The target is a CRM domain-containing protein from Thermofilaceae: MRGGSRLRKLLRLPQGFITARTTSQTMSSSVFQRKDVPVVNVGKKGLDEGVIEEINNILESRGIVKVKLLKNFRETYGLSPEEVAVIISQRLGAEILGVRGFVIAFRKRRAA

The starting antibody Fv, numbered sequentially along each chain: VH: EVQLLESGGGLVQPGGSLRLSCAASGFTFNNRIVMWVRQAPGKGLEWVSGILTSVENTVYADSVKGRFTISRDNSKNTLYLQMNSLRAEDTAVYYCAYKVIDIFDYSIKVIWGQGTMVTVSS VL: DIQMTQSPSTLSASVGDRVTITCRASQSIDAALAWYQQKPGKAPKLLIYKASSLASGVPSRFSGSGSGTEFTLTISSLQPDDFATYYCQQSYSKITFGQGTKVEIK

Modelled complex:
């Protein structure tokens, strides 16, 4: 796993000199390699109020979260990661950073 | 009322290019699952491309990868399909589609446009 | 890409018949399967999502079942409005449609 070392090097780039488009694209791609981003696992209980509240609390306190869809969730609910991303984004007003496999990354929505 | 309207179809020679548009009314494309699906005359449905959640989640069928580019312009509320290096087998009616997901019961609706015809012929 | 294979390709049936269409995936897609109905000259209409959930406004004579690699669409008592072509569609990885099943009047 090279993500930790490479991620730290990316985070040390002079952020003020990167264009807005490049910076946003880099942050979105690198989130899946970062080990310091909290992960919420979603199992057979699905997207119940407890899980939604946990995701929200992490977004409010840390600004960023990964949501991992466990096998028993996928077998039980038949929702794609992209569909779950839309559900969570709309429930919480969160920005979707991306989807990699069965992991979805969210960021706290920024003021326009 | 949600509506999708495709445009930009027509007759084009092999190797040519064409840009399809899908104008949306009644909703915005931001953070939505949107796609292009085509159907050759007398044939089945074939998914072409989609933007599944974000700009980084653009995906393509192998048959069009490297030749077609999906994009959207949120200020115009319009989905695009840029088609390059067109071949006879790209001849089809092209539909745009949008998936609506209820955030509480997870029920799904899919909104389709009426389609626009693309003919690739010598 | 995940291949979706429908059978039969064409099915002749009478009003009142029980109709079953099968769809097989080349790998497990869990329950990420939808069924669409299409009539000539019209866009597809969603019937079933998540393998077995009935879409809004779809008559209860339509039902879906299966998970993993094998799925079925059943019409319990065929009606005149049901003569159409039916497609399964996976959304587990990208999107792939089956080749279609045409349901014709016998």
């Amino acid at each position: 796993m090279r993500g930790g070392s490479r991620l730290r090097k990316l985070l040390r780039l002079p952020q003020g000199f990167i264009t807005a488009r490049t910076t946003s694209q880099t942050m979105s791609s690198s989130v899946f390699q970062r080990k310091d981003v909290p992960v919420v696992n979603v199992g057979k209980k699905g997207l119940d109020e407890g899980v939604i509240e946990e995701i929200n609390n992490i977004l409010e306190s840390r600004g960023i979260v990964k949501v991992k869809l466990l096998k028993n969730f996928r077998e039980t609910y038949g929702l794609s990661p992209e569909e779950v991303a839309v559900i969570i984004s709309q429930r919480l007003g969160a920005e979707i950073l991306g989807v990699r496999g069965f992991v979805i990354a969210f960021r706290k929505r920024r003021a326009a | 009322e949600v509506q999708l309207l495709e445009s930009g179809g027509g007759l084009v020679q092999p190797g040519g290019s064409l840009r399809l548009s899908c104008a949306a009314s009644g909703f915005t494309f931001n953070n939505r699952i949107v796609m292009w699906v085509r159907q050759a005359p007398g044939k089945g449905l074939e998914w072409v491309s989609g933007i599944l959640t974000s700009v980084e989640n653009t995906v393509y069928a192998d048959s069009v990868k490297g030749r077609f580019t999906i994009s959207r312009d949120n200020s115009k509320n319009t989905l695009y399909l840029q088609m390059n290096s067109l071949r006879a087998e790209d001849t089809a009616v092209y539909y745009c589609a949008y998936k609506v997901i209820d955030i509480f019961d997870y029920s799904i609706k899919v909104i389709w446009g009426q389609g626009t015809m693309v003919t690739v012929s010598s | 890409d995940i291949q979706m294979t429908q059978s039969p390709s064409t099915l002749s049936a009478s009003v009142g018949d029980r109709v079953t269409i099968t769809c097989r995936a080349s790998q497990s897609i869990d329950a990420a399967l939808a069924w669409y109905q299409q009539k000539p000259g019209k866009a597809p209409k969603l019937l079933i999502y998540k393998a077995s959930s009935l879409a809004s406004g779809v008559p209860s004579r339509f039902s879906g079942s299966g998970s993993g690699t094998e799925f079925t669409l059943t019409i319990s008592s065929l009606q005149p409005d049901d003569f159409a072509t039916y497609y399964c569609q996976q959304s587990y990885s990208k999107i792939t449609f089956g080749q279609g099943t045409k349901v014709e009047i016998k």

All structures and changes in binding here are computed, not measured.

The first mutant carries light Y92R, replacing a CDR-L3 tyrosine that rests against target F102. According to the structural model, this leaves binding about the same, so the starting Fv remains the current lead. The arginine still lies against target F102, though its charge sits near that of target R74. The pose shifts, and heavy I101 loses target V86. Keeping the contact with the target's ring may be why the replacement is tolerated.

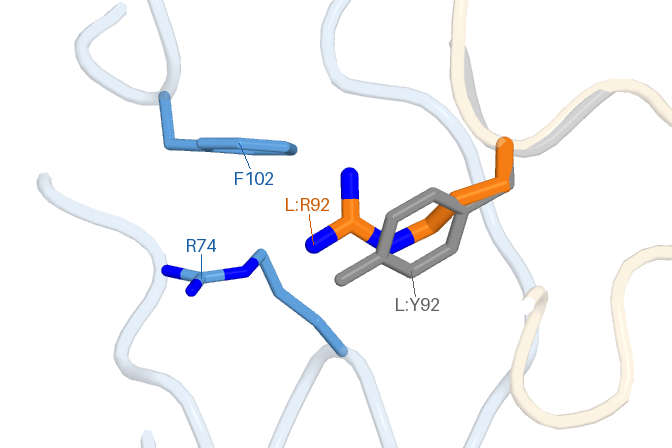
Light Y92R beside target R74 and F102, with the old side chain in gray, the new one in orange and target residues in blue. Here and below, any dashes link polar atoms that lie close in one sampled model; the text goes by what most predictions agree on, which may be fewer bonds.

Heavy L52T shortens a CDR-H2 leucine that leans on target E82. There is reason to expect weaker binding, and the leucine stays. Threonine still reaches target E82, but heavy I33, K99 and I101 lose their packing against target E82, E83 and V86, respectively. The leucine may help seat these other residues on the target helix.

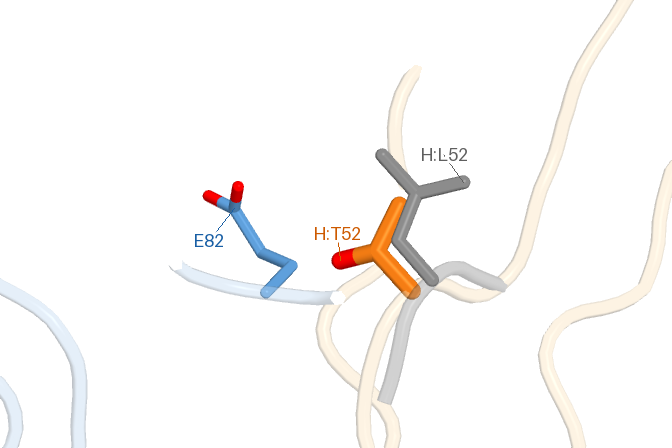
Heavy L52T next to target E82.

Heavy Y106F and light S91H come together. The CDR-H3 tyrosine lies on target L47, L79 and I87, while the CDR-L3 serine only grazes target S80. The pair presumably makes a better binder than the current lead, and both are kept. Phenylalanine covers the same residues, and histidine brushes target G78, S80 and E83. In a shifted pose, heavy I103 gains a backbone hydrogen bond to target R91, and light K50 meets target Y77. A ring without a hydroxyl plausibly suits that greasy patch, though neither replacement is tested alone.

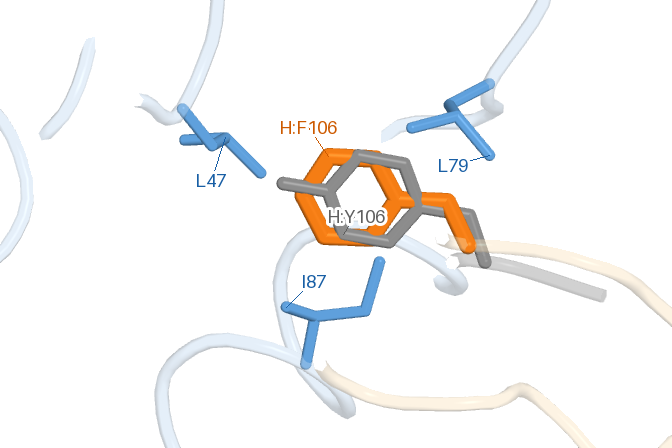
Heavy Y106F among target L47, L79 and I87.

The next mutant combines heavy N31T, heavy F104G and light Y92V. The asparagine hydrogen-bonds to target S89, the phenylalanine lies along target R91, and the tyrosine contacts target F102. As a binder, it likely ranks far below the current lead, and it is dropped. No reliable pose emerges, so contacts cannot explain the result. Removing two interface rings, and perhaps loosening CDR-H3 with a glycine, are reasonable suspects.

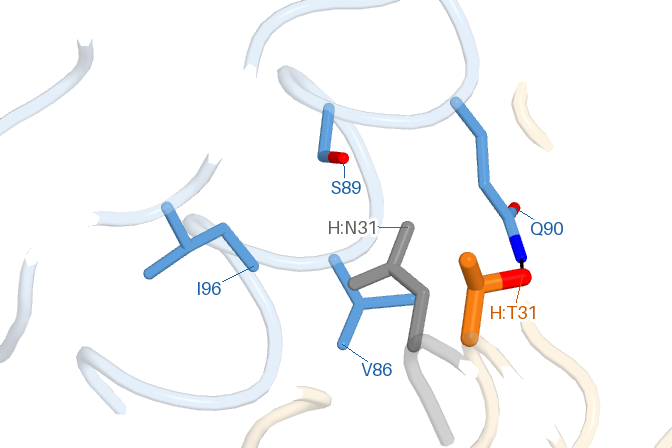
Heavy N31T with target V86, S89, Q90 and I96.

Light A32I enlarges a CDR-L1 alanine that just reaches target G78. With it in place, predicted binding is stronger, and this mutant becomes the current lead. Isoleucine fits against target G78, L79, S80 and F102. The pose adjusts, and light H91 gains a hydrogen bond to target E83. The larger nonpolar side chain probably fills space that alanine leaves empty.

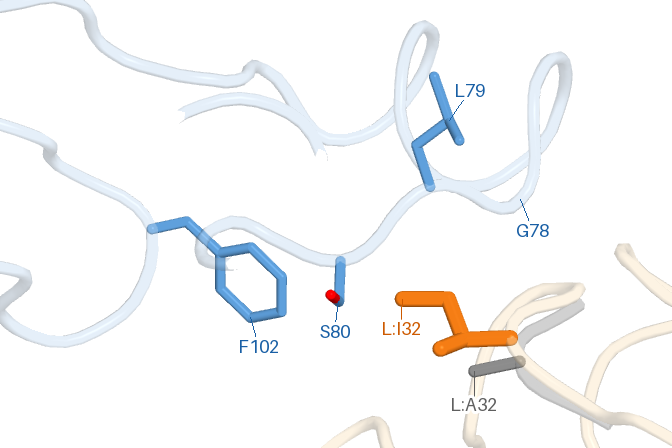
Light A32I with target G78, L79, S80 and F102.

Heavy F104Y adds a hydroxyl to the CDR-H3 ring lying against target R91. The resulting binder is predicted to grip about as firmly as the current lead, which stays unchanged. Tyrosine makes the same contact, suggesting that the ring does the work and the hydroxyl matters little.

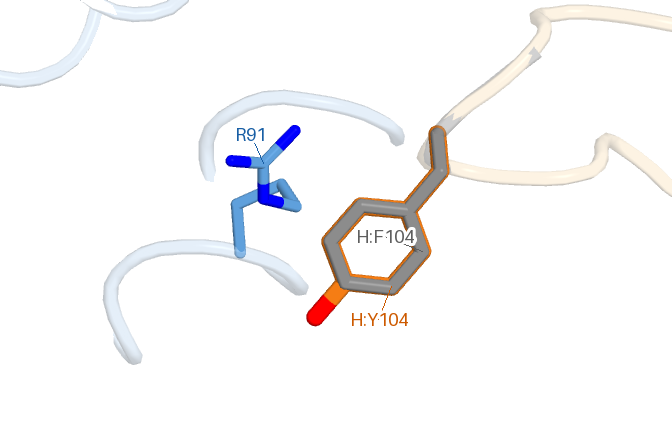
Heavy F104Y beside target R91.

Heavy I101Y, heavy I108F and light D30S are tried together. In CDR-H3, heavy I101 sits against target E83, V86 and I87, and heavy I108 skims target E83. Light D30 forms salt bridges with target K71 and R74, while also lying against the like-charged target E75. The model has binding falling sharply, so none is kept. Heavy Y101 hydrogen-bonds to target E83 but gives up V86, and heavy F108 hardly engages. Light S30 has only a hydrogen bond to the backbone of target R74. The pose shifts, costing heavy K99 its packing on target E83 and light I32 its contact with target F102. Lost charge pairing and disturbed packing could both contribute.

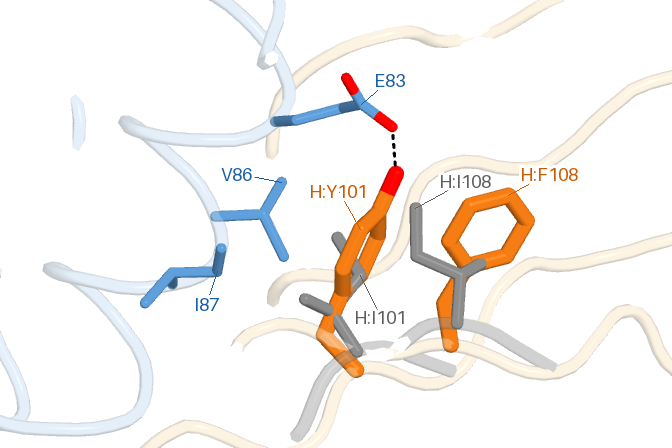
Heavy I101Y and I108F with target E83, V86 and I87.

Another mutant pairs heavy F104L with heavy I108F, replacing the ring on target R91 and the isoleucine at the edge of target E83. Binding can be expected to weaken, and the current lead stands. Leucine still contacts target R91, and the new phenylalanine settles against target L79 and E83, but light I32 loses target F102. That loss appears in both mutants carrying heavy F108, so its bulk may disturb the nearby light chain, although losing the ring at heavy 104 could also matter.

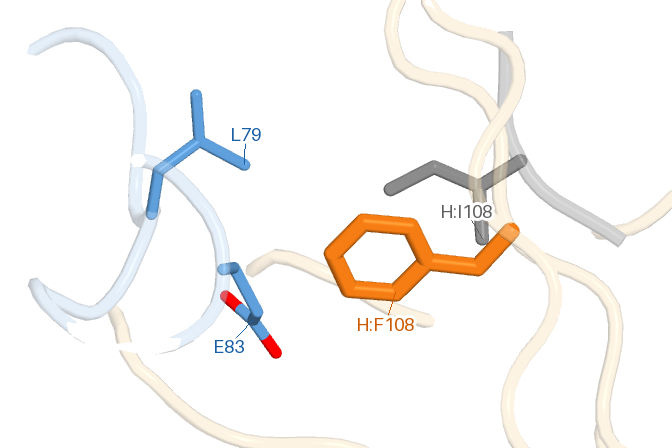
Heavy I108F near target L79 and E83.

Heavy N31D and heavy I103P follow. In the current lead, the asparagine has a backbone hydrogen bond to target Q90, while the isoleucine rests on target Q90 and R91 and bonds to the latter through its backbone. The mutant is presumably on par with the current lead as a binder, and it is not adopted. Aspartate hydrogen-bonds to target S89 and forms a salt bridge with target R109, and proline preserves the isoleucine's contacts. Heavy V55 picks up target L97 as heavy L52 lets go of target E82, so gains and losses may cancel.

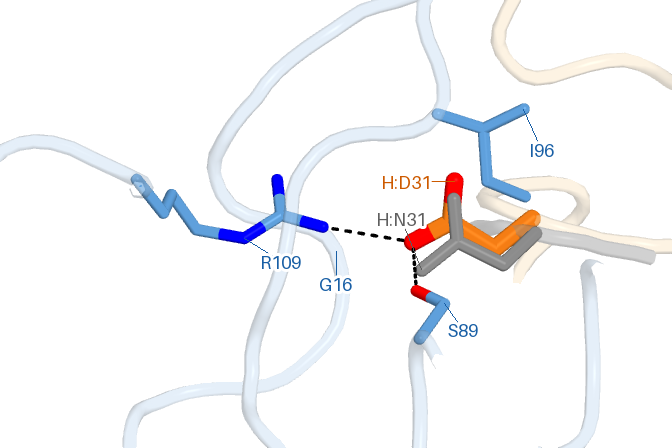
Heavy N31D with target S89, I96 and R109.

Light I32R puts a positive charge where isoleucine covers target G78, L79, S80 and F102. With arginine in place, computed binding is far weaker than for the current lead, so isoleucine stays. Of that packing, only target S80 remains, and the new charge lies close to target R74. Light D30 loses both salt bridges and light K50 loses target L79, though heavy I103 gains target I87. Repulsion and poorer packing are the likely causes.

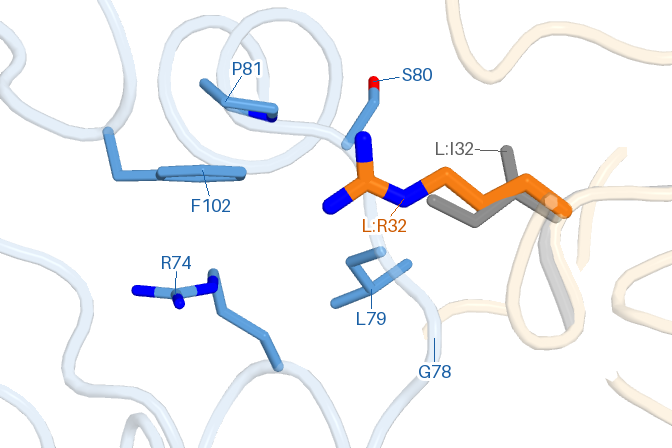
Light I32R with target R74, G78, L79, S80 and F102.

Next come heavy N57K, heavy F104Y and light I32Y. The CDR-H2 asparagine has no consistent partner in the current lead, the phenylalanine contacts target R91, and the isoleucine covers target G78, L79, S80 and F102. The combination yields a binder predicted to grip more firmly, and all three are carried forward. Heavy K57 forms a salt bridge with target E82, and heavy Y104 stays on target R91. Light Y32 keeps the isoleucine's contacts, adds target R74 and hydrogen-bonds to the backbone of target L79, while light H91 loses its bond to target E83. Since heavy F104Y alone changes little, the gain probably comes from one or both of the other replacements.

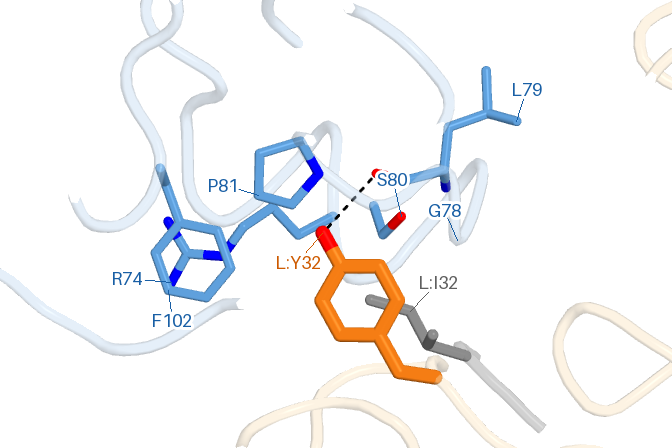
Light I32Y with target R74, G78, L79, S80 and F102.

Light Y32F, K50Y and Y92R alter all three light-chain loops. They replace the tyrosine bonded to the backbone of target L79, a lysine lying over target G78 and L79, and the tyrosine on target F102. This binder likely ranks below the current lead and is set aside. Light F32 keeps the packing but cannot make the hydrogen bond, and light Y50 adds target Y77. Light R92 holds target F102 but sits near target R74, and light D30 loses its salt bridge to target K71. Light Y92R is neutral in the starting Fv, so the lost polar contacts seem the likelier cost.

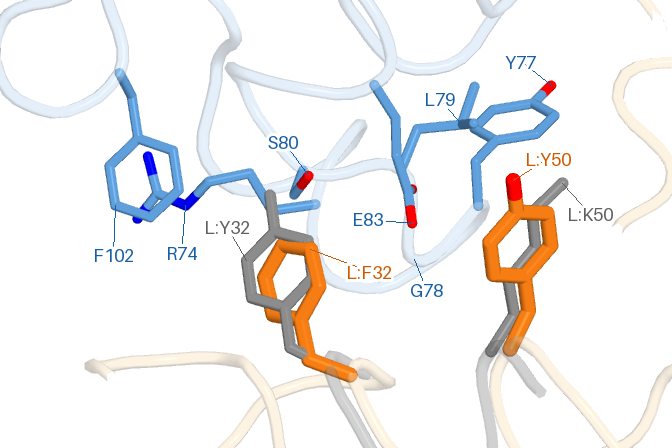
Light Y32F and K50Y with target R74, Y77, G78, L79 and F102.

Heavy L52R and heavy S54Y enlarge two CDR-H2 residues. The leucine now lightly touches target E82, A85, V86 and V99, and the serine grazes target I96. According to the model, binding decreases greatly, and the pair is discarded. The mutant cannot be placed on the target with confidence, so any explanation is a guess, but there may be too little room for two large side chains.

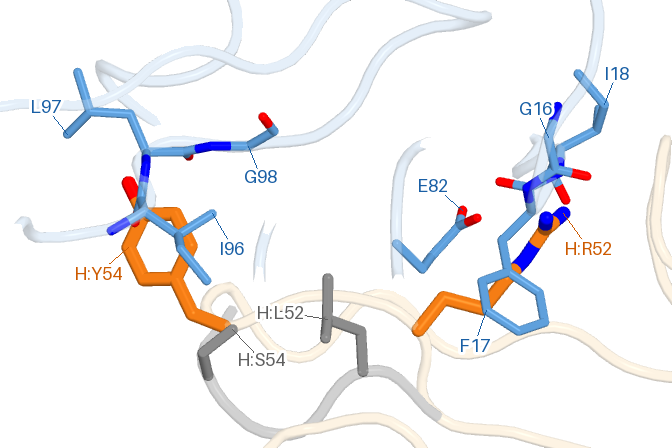
Heavy S54Y and L52R with target F17, E82, I96 and L97.

Heavy I33N, K57E and Y104E replace the CDR-H1 isoleucine on target E82, E83 and V86, the lysine paired with target E82, and the ring on target R91. There is reason to expect much weaker binding, and the current lead is retained. There is no dependable pose to read contacts from. Chemically, the mutant gives up nonpolar surface and would put a negative charge near target E82, either of which could hurt.

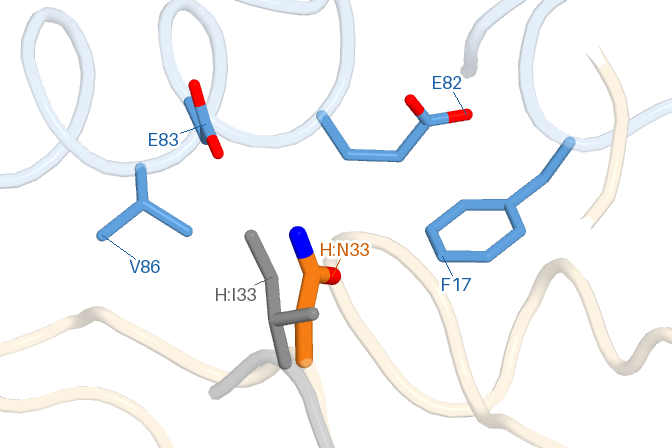
Heavy I33N with target F17, E82, E83 and V86.

Light D30G, Y32V and S93G all shrink side chains. The aspartate pairs with target K71 and R74, the tyrosine spans target R74, G78 to S80 and F102, and the serine has no stable contact. The result is presumably a poorer binder than the current lead, and it is not kept. Light G30 loses the salt bridges, light V32 retains only target G78 to S80 without the hydrogen bond, and light G93 stays uninvolved. Light H91 gains packing on target S80 and light Y92 a hydrogen bond to target R74, apparently too little to compensate.

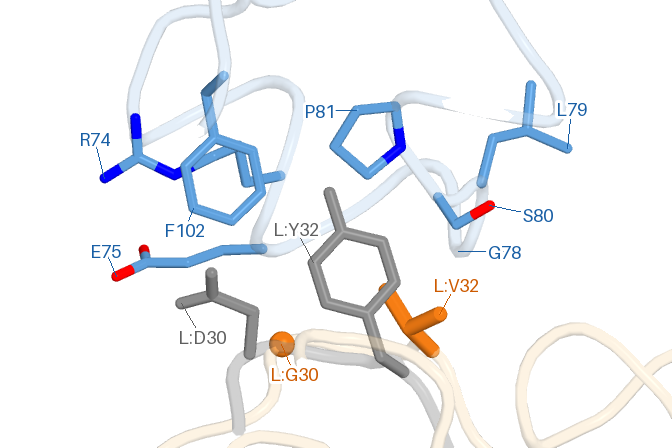
Light Y32V and D30G with target R74, E75, G78, L79, S80 and F102.

Heavy R32T replaces a CDR-H1 arginine that only brushes target Q90. With threonine in place, predicted binding is about the same, and the current lead stays. The pose shifts and threonine finds no lasting partner, which suggests that this position contributes little.

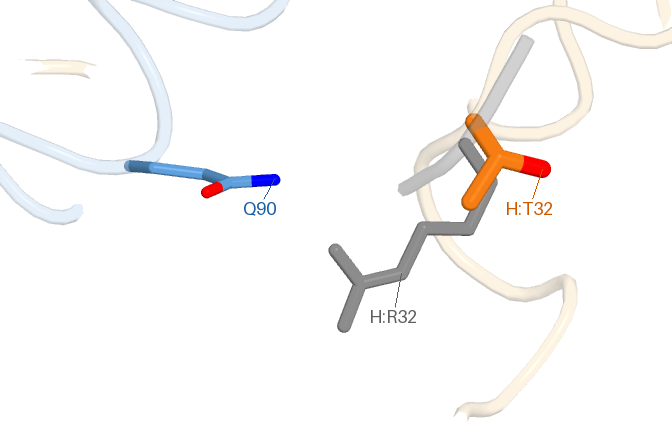
Heavy R32T near target Q90.

Heavy L52K changes the leucine that loosely borders target E82, A85, V86 and V99. It yields a binder expected to grip less firmly, so leucine is retained. The new lysine packs against target E82 and forms a salt bridge with it, but the pose shifts and heavy K57 loses its own bridge to that glutamate. The mutant seems to trade one salt bridge for another while giving up the leucine's fit.

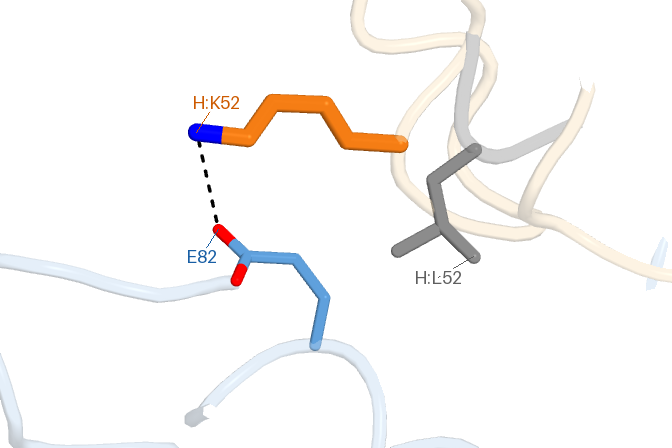
Heavy L52K beside target E82.

Heavy I103Q and heavy I108H make two CDR-H3 positions polar. The first isoleucine lies against target I87, Q90 and R91, and the second skims target E83. As a binder, this mutant likely ranks below the current lead, and it is dropped. Glutamine keeps the backbone hydrogen bond and adds a bond to the backbone of target R91, but loses target I87. Histidine only grazes target L79 and E83, and heavy I101 loses target V86. Reduced nonpolar packing may outweigh the new bond, though the two replacements cannot be separated.

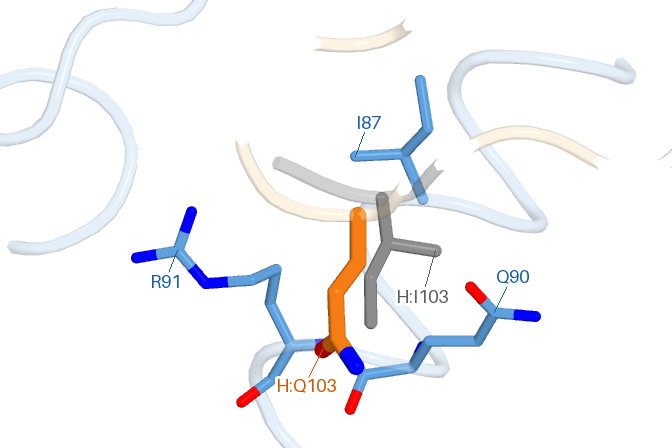
Heavy I103Q with target I87, Q90 and R91.

The best design overall differs from the start by heavy N57K, F104Y and Y106F and light A32Y and S91H. It is predicted to bind far better than the starting Fv, with a confidently modelled interface.

Its sequence: VH: EVQLLESGGGLVQPGGSLRLSCAASGFTFNNRIVMWVRQAPGKGLEWVSGILTSVEKTVYADSVKGRFTISRDNSKNTLYLQMNSLRAEDTAVYYCAYKVIDIYDFSIKVIWGQGTMVTVSS VL: DIQMTQSPSTLSASVGDRVTITCRASQSIDAYLAWYQQKPGKAPKLLIYKASSLASGVPSRFSGSGSGTEFTLTISSLQPDDFATYYCQQHYSKITFGQGTKVEIK

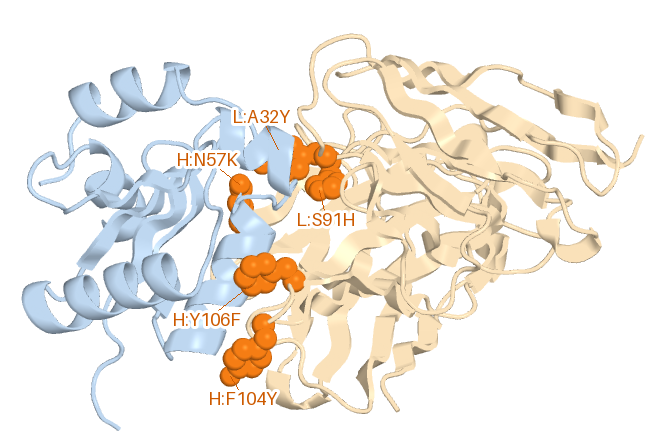
The whole final complex, with the target in pale blue, the binder in pale orange and side chains that differ from the start as orange spheres.

The predictions favor a largely nonpolar heavy-chain surface along the target helix that includes E82 to R91. Heavy I33, I101 and I103 cover that helix around target V86 and I87, heavy F106 sits on target L47, L79 and I87, and either phenylalanine or tyrosine at heavy 104 lies along target R91. The clearest single gain is at light 32, which favors a large, uncharged side chain against target G78 to S80 and F102. Tyrosine there also offers a hydrogen bond to the target backbone. Around this packing, the favored design matches charges: heavy K57 with target E82, heavy K99 with target E83, and light D30 with target K71 and R74.

The predictions argue against arginine at light 32, next to target R74, and against trading heavy L52 for a polar or positively charged residue. Mutants that remove light D30, change heavy I108, put polar groups at heavy 33, 101 or 103, or strip the ring from heavy 104 also fare worse, though those replacements appear only in combinations. In general, the predictions favor a new hydrogen bond or salt bridge when the existing packing and charge pairs survive alongside it.